# Shaping a minibinder against TsaE

The target is the tRNA threonylcarbamoyladenosine biosynthesis protein TsaE from Zetaproteobacteria.

Target sequence: MQFLAVNEAATVEVACGLAARLKAGDVVALHGDLGAGKSFFSRAVMRALGVRDQALPSPTFAIIQEYDADGCRVAHMDWYRLDDAEEIEMLGVRDYFQPPWICLIEWPGRAPALLPGSVISVHLQCCDDHADARRIDIDG

Starting binder, the first template: SRALERSFEQIMRSLDRRSRFMRELVEGEVVDEERAIRRLRILLRRADEGIEEAKEVARRLGGSEDARRRIASLEEMRERARRRLAELEARQ

All structures and effects on binding described here are computed, and none comes from a laboratory measurement.

## The arginines of binder helices 1 and 2

Does R18E/R46M damage binding? Binder R18, in helix 1, rests against target F61 and L91. R46, in helix 2, touches F61, hydrogen-bonds to the target's R81 backbone and forms a salt bridge with its E87.

Prediction: It does; binding suffers, and no reliable pose emerges. Methionine cannot keep the salt bridge, and glutamate may be unwelcome beside hydrophobic residues, though either could be responsible.

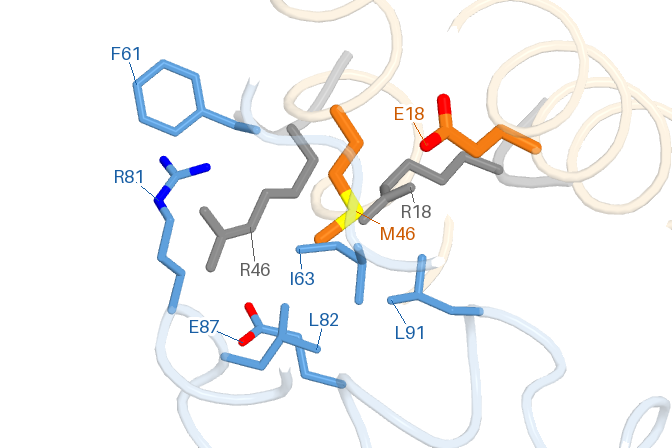
R18E/R46M near target F61, E87 and L91, with old side chains gray, new ones orange and target residues blue. In every panel, a dashed line is a polar contact in that particular model; the discussion ignores those that don't recur across predictions.

Does R17G/R45N gain or lose affinity? Binder R17 touches target I64, pairs with E66 and hydrogen-bonds to Y96 and the L91 backbone. R45 pairs with target D83.

Prediction: It loses affinity, and its placement is uncertain. Both mutations remove a charge partner for the target, and glycine may also destabilize helix 1.

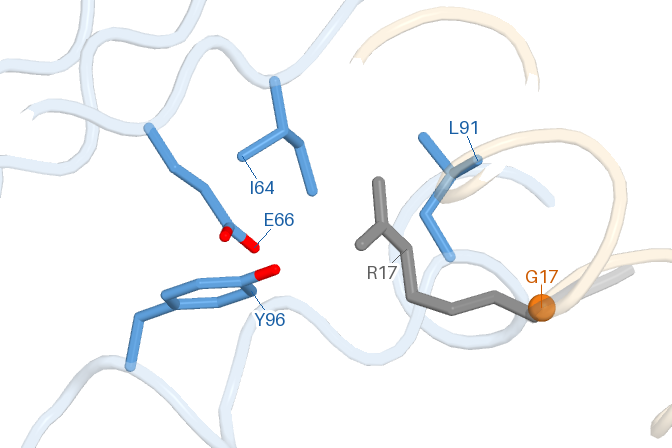
R17G laid onto the template's pose, with target I64, E66, L91 and Y96.

Does R39A/L43H improve complementarity? In helix 2, R39 forms a salt bridge with target E86, and both R39 and L43 lean on target M90.

Prediction: No, binding worsens, with no dependable pose. A shorter side chain and a more polar one plausibly leave M90 poorly covered.

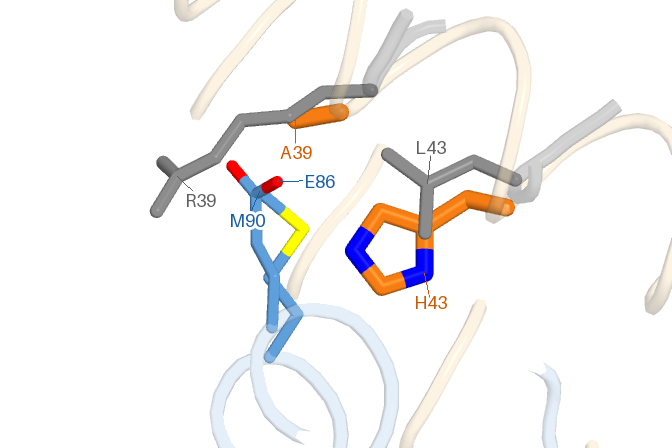
R39A/L43H beside target E86 and M90.

Is binding preserved, improved or reduced by R39W/R45V/A47M? The two binder arginines pair with target E86 and D83, while A47 only grazes target F61.

Prediction: Reduced, and the binder finds no clear seat. Added hydrophobic bulk apparently does not make up for the lost charge pairing.

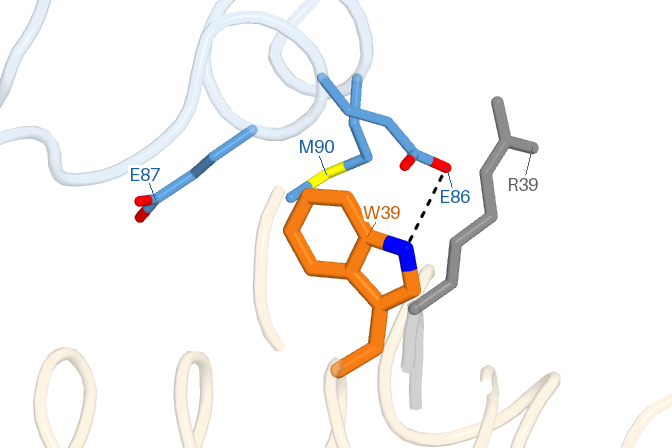
R39W beside target E86, E87 and M90.

## Around target M90 and F61

What does F21Y/E53N do to affinity? Binder F21 lies against target M90. Binder E53 touches target P59 and hydrogen-bonds to T60 and the backbone of T60 and F61.

Prediction: It lowers affinity and leaves the pose unresolved. Asparagine may be too short to reach that loop, or the tyrosine hydroxyl may fit poorly.

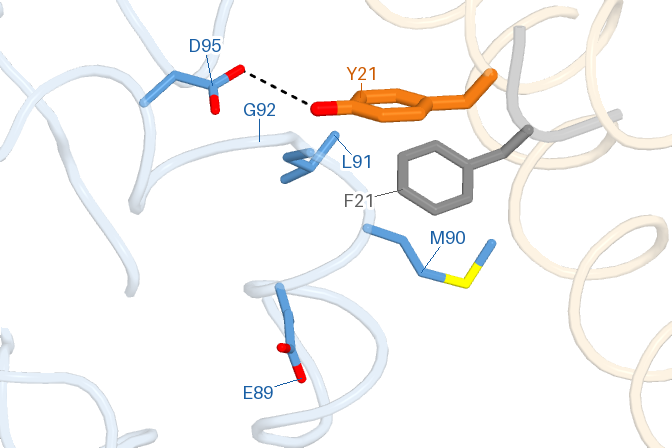
F21Y near target E89, M90, L91 and D95.

Tighter or looser after L15A/F21W/R38K? Binder L15 contacts target F61, F21 contacts M90, and R38 pairs with E86.

Prediction: Looser, with no trustworthy pose. Lysine keeps the charge, so suspicion falls more on reshaping the hydrophobic contacts, but no mutation is tested alone.

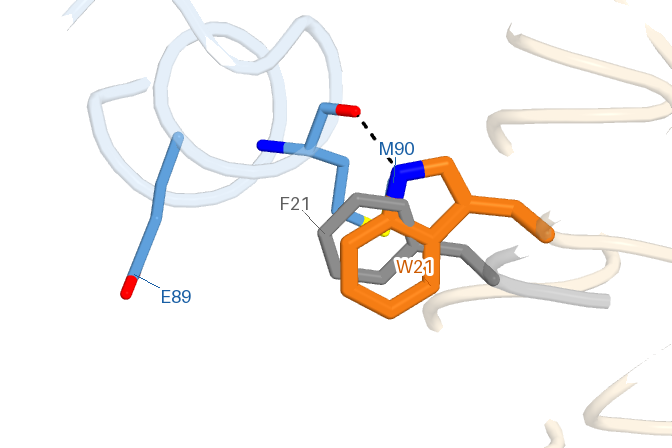
F21W beside target E89 and M90.

Does S14M/R46Y damage binding? Binder S14 is a small polar residue against target F61, and R46 reaches F61, R81 and E87.

Prediction: It doesn't; binding improves greatly, and this mutant becomes the template. M14 meets target I64, while Y46 hydrogen-bonds to E87 and rests against it and L91. Binder R17 gains contact with target D95 and Y96, though Q10 loses its backbone hydrogen bond to E66. Together, the mutations probably bury more hydrophobic surface while still giving E87 a polar partner.

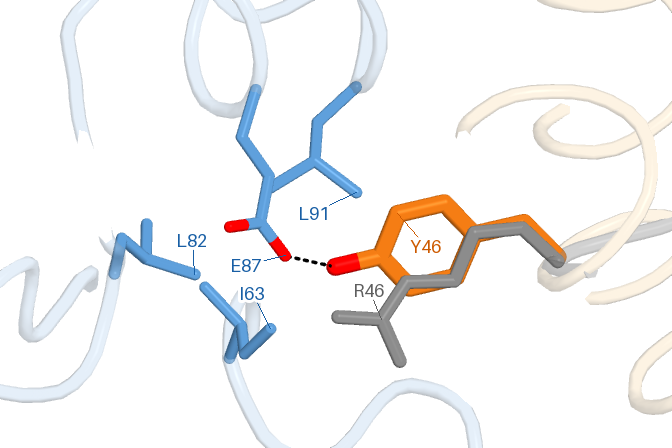
R46Y with target I63, L82, E87 and L91, the old binder laid onto the new pose.

Does L43I/E49S gain or lose affinity relative to the new template? Binder L43 sits on target M90, and E49 only brushes T60.

Prediction: It loses affinity. I43 still touches M90 and S49 skims F61, but binder R6 and R18 let go of target L56 and L91. The local contacts do little to explain the loss.

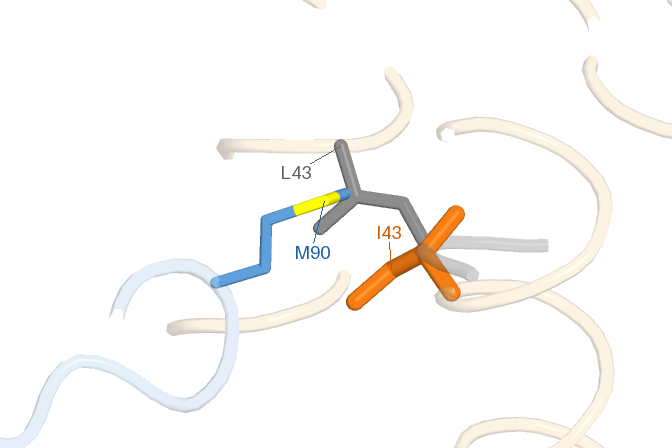
L43I against target M90.

## Along the target loop from L56 to A62

Does R6K/Q10F improve complementarity? Early in helix 1, R6 touches target L56 and Q10 touches E66.

Prediction: Yes, binding improves greatly, and both mutations enter the template. K6 keeps L56, while F10 spreads across target L56, S58, P59, A62 and E66. Binder R18 gains hydrogen bonds to the backbone of target F61, A62 and L91. The ring filling space along the loop is the likelier cause, although K6 arrives with it.

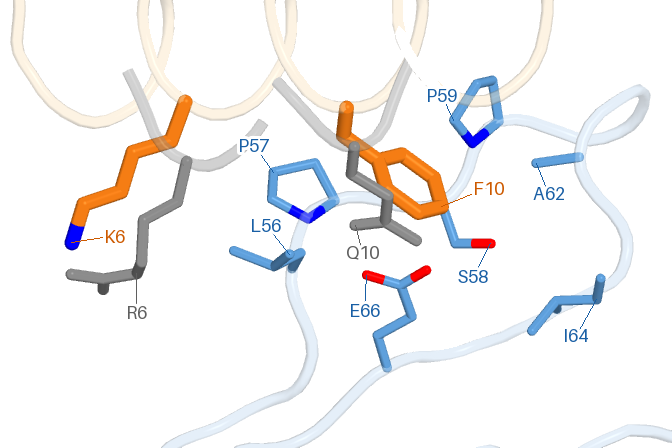
R6K/Q10F with target L56, S58, P59, A62 and E66.

Is binding preserved, improved or reduced by S19A/G50T/L74Y? Binder G50 is just within reach of target F61. Neither S19 nor L74, in helix 3, makes a lasting contact.

Prediction: Sharply reduced. A19 and Y74 stay off the target, while T50 presses on T60 and F61. Binder F10 shifts, and I11 and L15 lose target P59 and F61. Threonine may crowd the loop, though the other mutations could disturb the binder's fold.

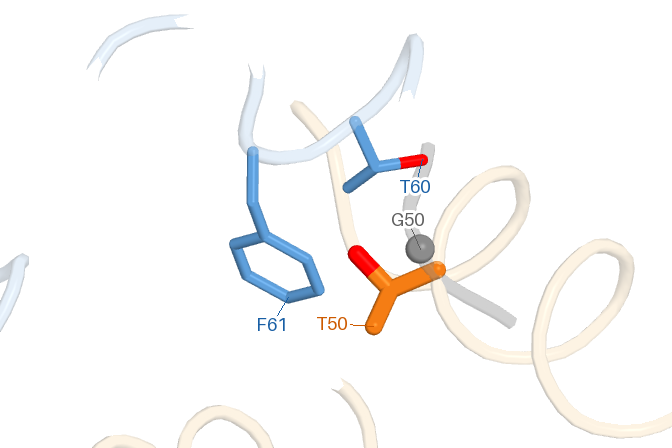
G50T beside target T60 and F61.

## Facing target F61, E86 and L91

What does R18K/R35A do to affinity? Binder R18 now hydrogen-bonds to the backbone of target F61, A62 and L91, and R35 pairs with E86.

Prediction: It lowers affinity steeply, and no convincing pose remains. Lysine may be unable to reproduce arginine's hydrogen bonds or replace them with hydrophobic packing, and alanine gives up the salt bridge.

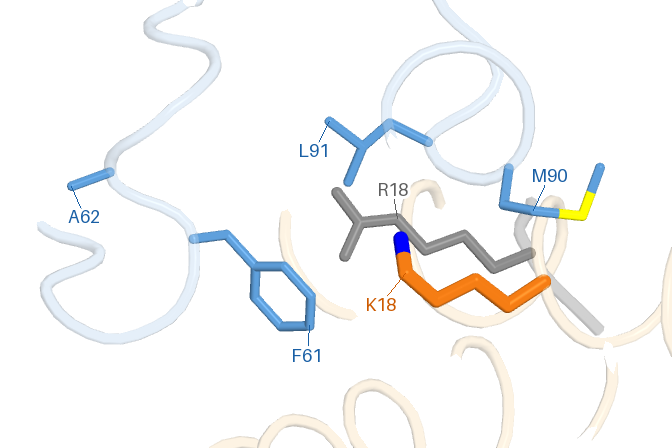
R18K near target F61, A62, M90 and L91.

Tighter or looser after I11W/L43Y/Y46R? Binder I11 touches target P59 and F61, and L43 touches M90. Y46 contacts F61 and L91 and hydrogen-bonds to E87.

Prediction: Much looser, with the placement in doubt. Restoring arginine sacrifices the ring at 46, while the larger aromatics at 11 and 43 may not fit.

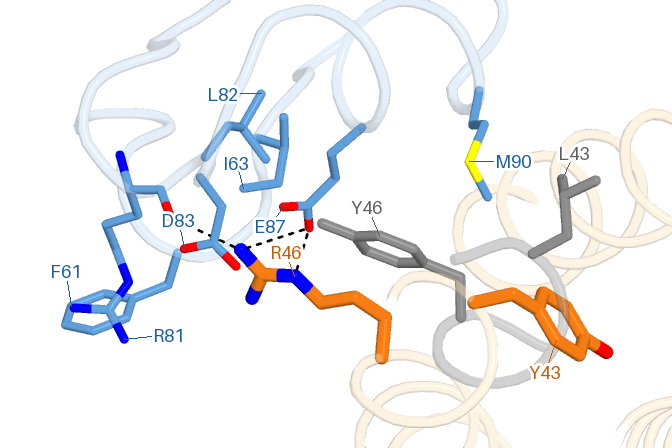
L43Y/Y46R with target F61, R81, E87 and M90.

Does L15S/Y46H damage binding? Binder L15 and Y46 approach target F61 from different helices, with Y46 also reaching E87 and L91.

Prediction: It does; binding suffers badly. H46 retains the E87 hydrogen bond but loses the packing, and S15 disengages. The pose shifts, and binder F10 leaves target L56, S58 and A62. The hydrogen bond alone seems unable to stand in for hydrophobic contact.

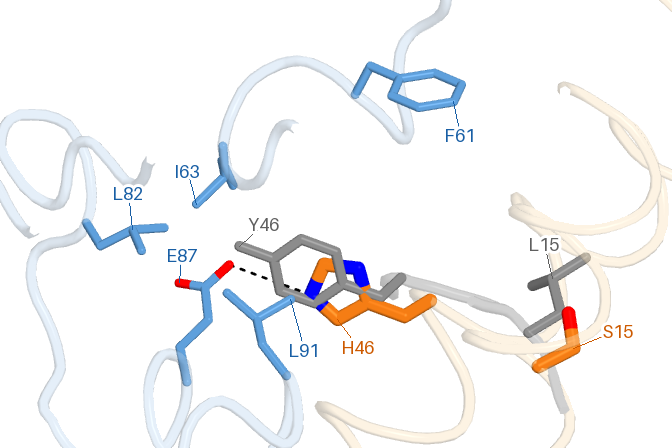
L15S/Y46H with target F61, E87 and L91.

Does R35Y/E53F gain or lose affinity? Binder R35 forms a salt bridge with target E86, and E53 lies against P59.

Prediction: It loses a great deal, and the pose is unsettled. These sites near the ends of the contact surface may suit flexible, charged side chains better than rings.

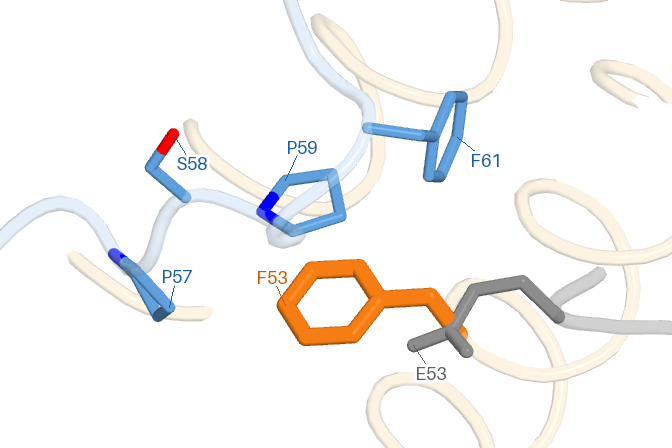
E53F near target P57, S58, P59 and F61.

Does L15D/R18L/Y46E improve complementarity? Binder L15, R18 and Y46 all meet target F61, and the latter two also reach L91.

Prediction: No, binding worsens severely, with no credible pose. Burying carboxylates against F61, one of them beside target E87, is probably costly. The part played by L18 cannot be separated out.

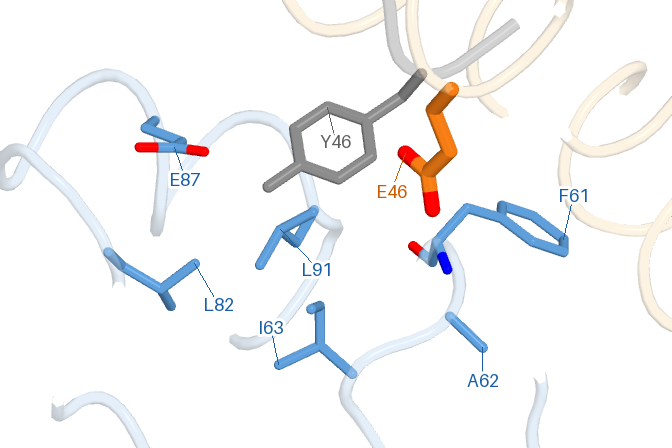
Y46E laid onto the template's pose, with target F61, E87 and L91.

## Helix 1 and its neighbours on helix 2

Is binding preserved, improved or reduced by A3R/R18L/E49L? Binder A3 and E49 only graze target P57 and F61, respectively, while R18 hydrogen-bonds to the backbone of F61, A62 and L91.

Prediction: Improved, and this mutant becomes the template. R3 hydrogen-bonds to the backbone of target Q54 and A55, and L18 settles against F61. L49 touches T60 and hydrogen-bonds to it through the binder backbone. Binder S7 gains a hydrogen bond to target P57, and F10 trades L56 and A62 for F61. R18's hydrogen bonds thus appear replaceable, at least in this combination.

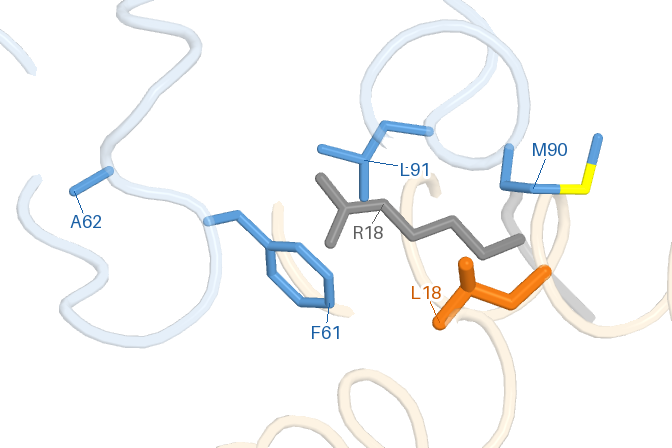
R18L near target F61, A62, M90 and L91.

What does M14F/R17Q do to affinity? Binder M14 nestles among target F61, I64 and L91. R17 pairs with D95 and hydrogen-bonds to Y96 and the L91 backbone.

Prediction: It lowers affinity greatly. F14 contacts target P59, T60 and L91, while Q17 only skims G92 and D95. Binder F10, L15 and L18 all lose F61. The rigid ring may disrupt that cluster just as glutamine gives up arginine's anchoring.

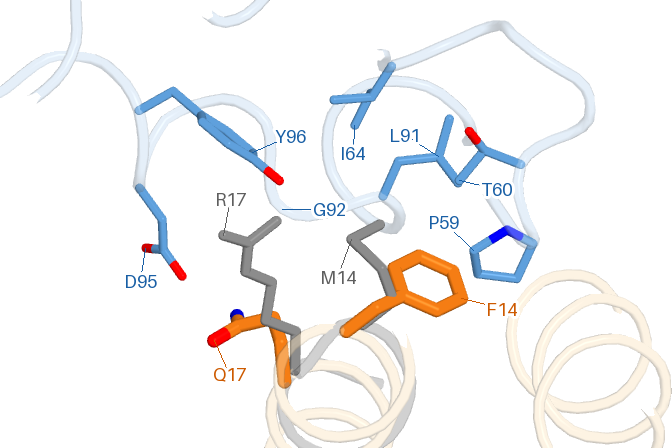
M14F/R17Q with target P59, T60, I64, L91, D95 and Y96.

Tighter or looser after F10W/L15F/L43G? Binder F10 contacts target S58, F61, I64 and E66, while L15 touches F61 and L43 touches M90.

Prediction: Far looser. W10 moves to target Q65 and Y67 and hydrogen-bonds to the E66 backbone. F15 keeps F61, but G43 loses M90 and binder S7 loses its P57 hydrogen bond. Tryptophan may be too large for the phenylalanine site, and glycine probably leaves a gap.

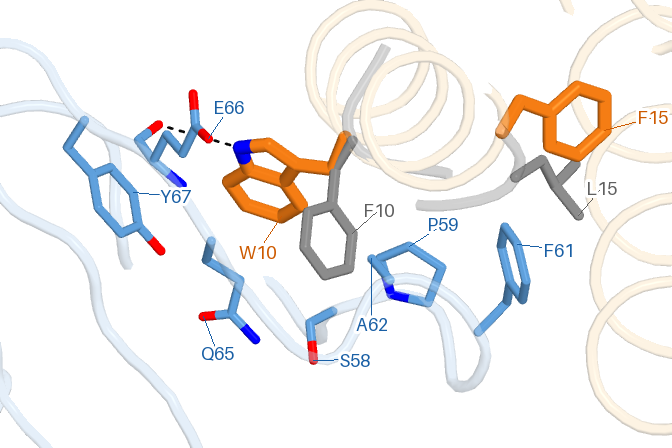
F10W/L15F with target S58, F61, Q65, E66 and Y67, the old binder laid onto the new pose.

Does R13N/Y46V damage binding? Binder R13 pairs with target E66 but sits near the like charge of R73. Y46 spans target F61, E87 and L91.

Prediction: It does; binding suffers heavily, and the pose cannot be trusted. Any relief from repulsion seems outweighed by losing the salt bridge, tyrosine's reach and hydroxyl, or both.

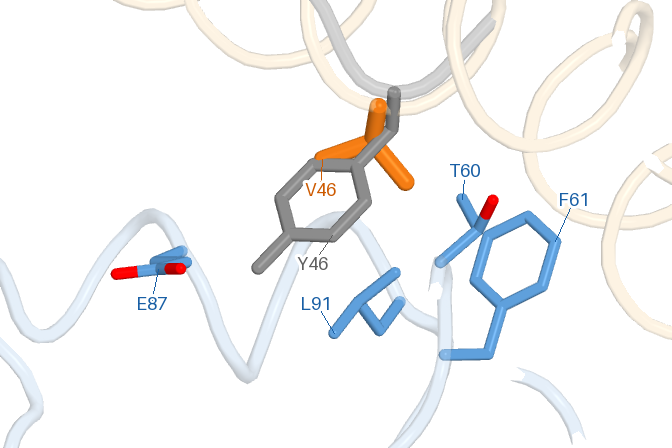
Y46V laid onto the template's pose, with target T60, F61, E87 and L91.

## The whole interface

The best design carries A3R/R6K/Q10F/S14M/R18L/R46Y/E49L. It is predicted to bind far better than the starting binder, with a confidently modelled interface.

Final sequence: SRRLEKSFEFIMRMLDRLSRFMRELVEGEVVDEERAIRRLRILLRYADLGIEEAKEVARRLGGSEDARRRIASLEEMRERARRRLAELEARQ

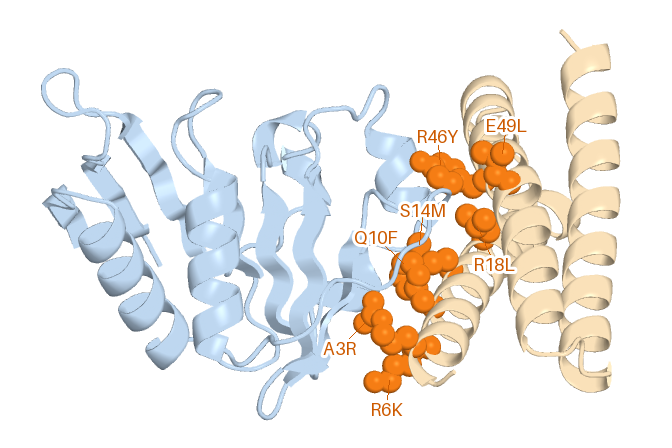
The final complex, with the target pale blue, the binder pale orange and the mutated side chains as orange spheres.

What does TsaE want from a binder? Because mutations always come in groups, preferences at single positions remain inferences. The predictions favor a hydrophobic centre around target F61, I64 and L91, made from phenylalanine at binder position 10, methionine at 14, leucines at 15 and 18, and tyrosine at 46, which also hydrogen-bonds to target E87. Binder F21, I42 and L43 cover target M90.

Around that centre, they favor positive side chains facing the target's acids: binder K6 with D68, R13 with E66, R17 and R20 with D95, R35 and R39 with E86, R38 with D84, and R45 with E87. Binder R3, S7, L49 and E53 hold the target loop from Q54 to T60 through hydrogen bonds.

The predictions argue against acids beside target F61, against stripping out the arginines that pair with target carboxylates, and against replacing binder Y46. Extra bulk at binder positions 10, 11, 14, 21 or 50 in the final design also looks risky, as does shrinking L15 or L43.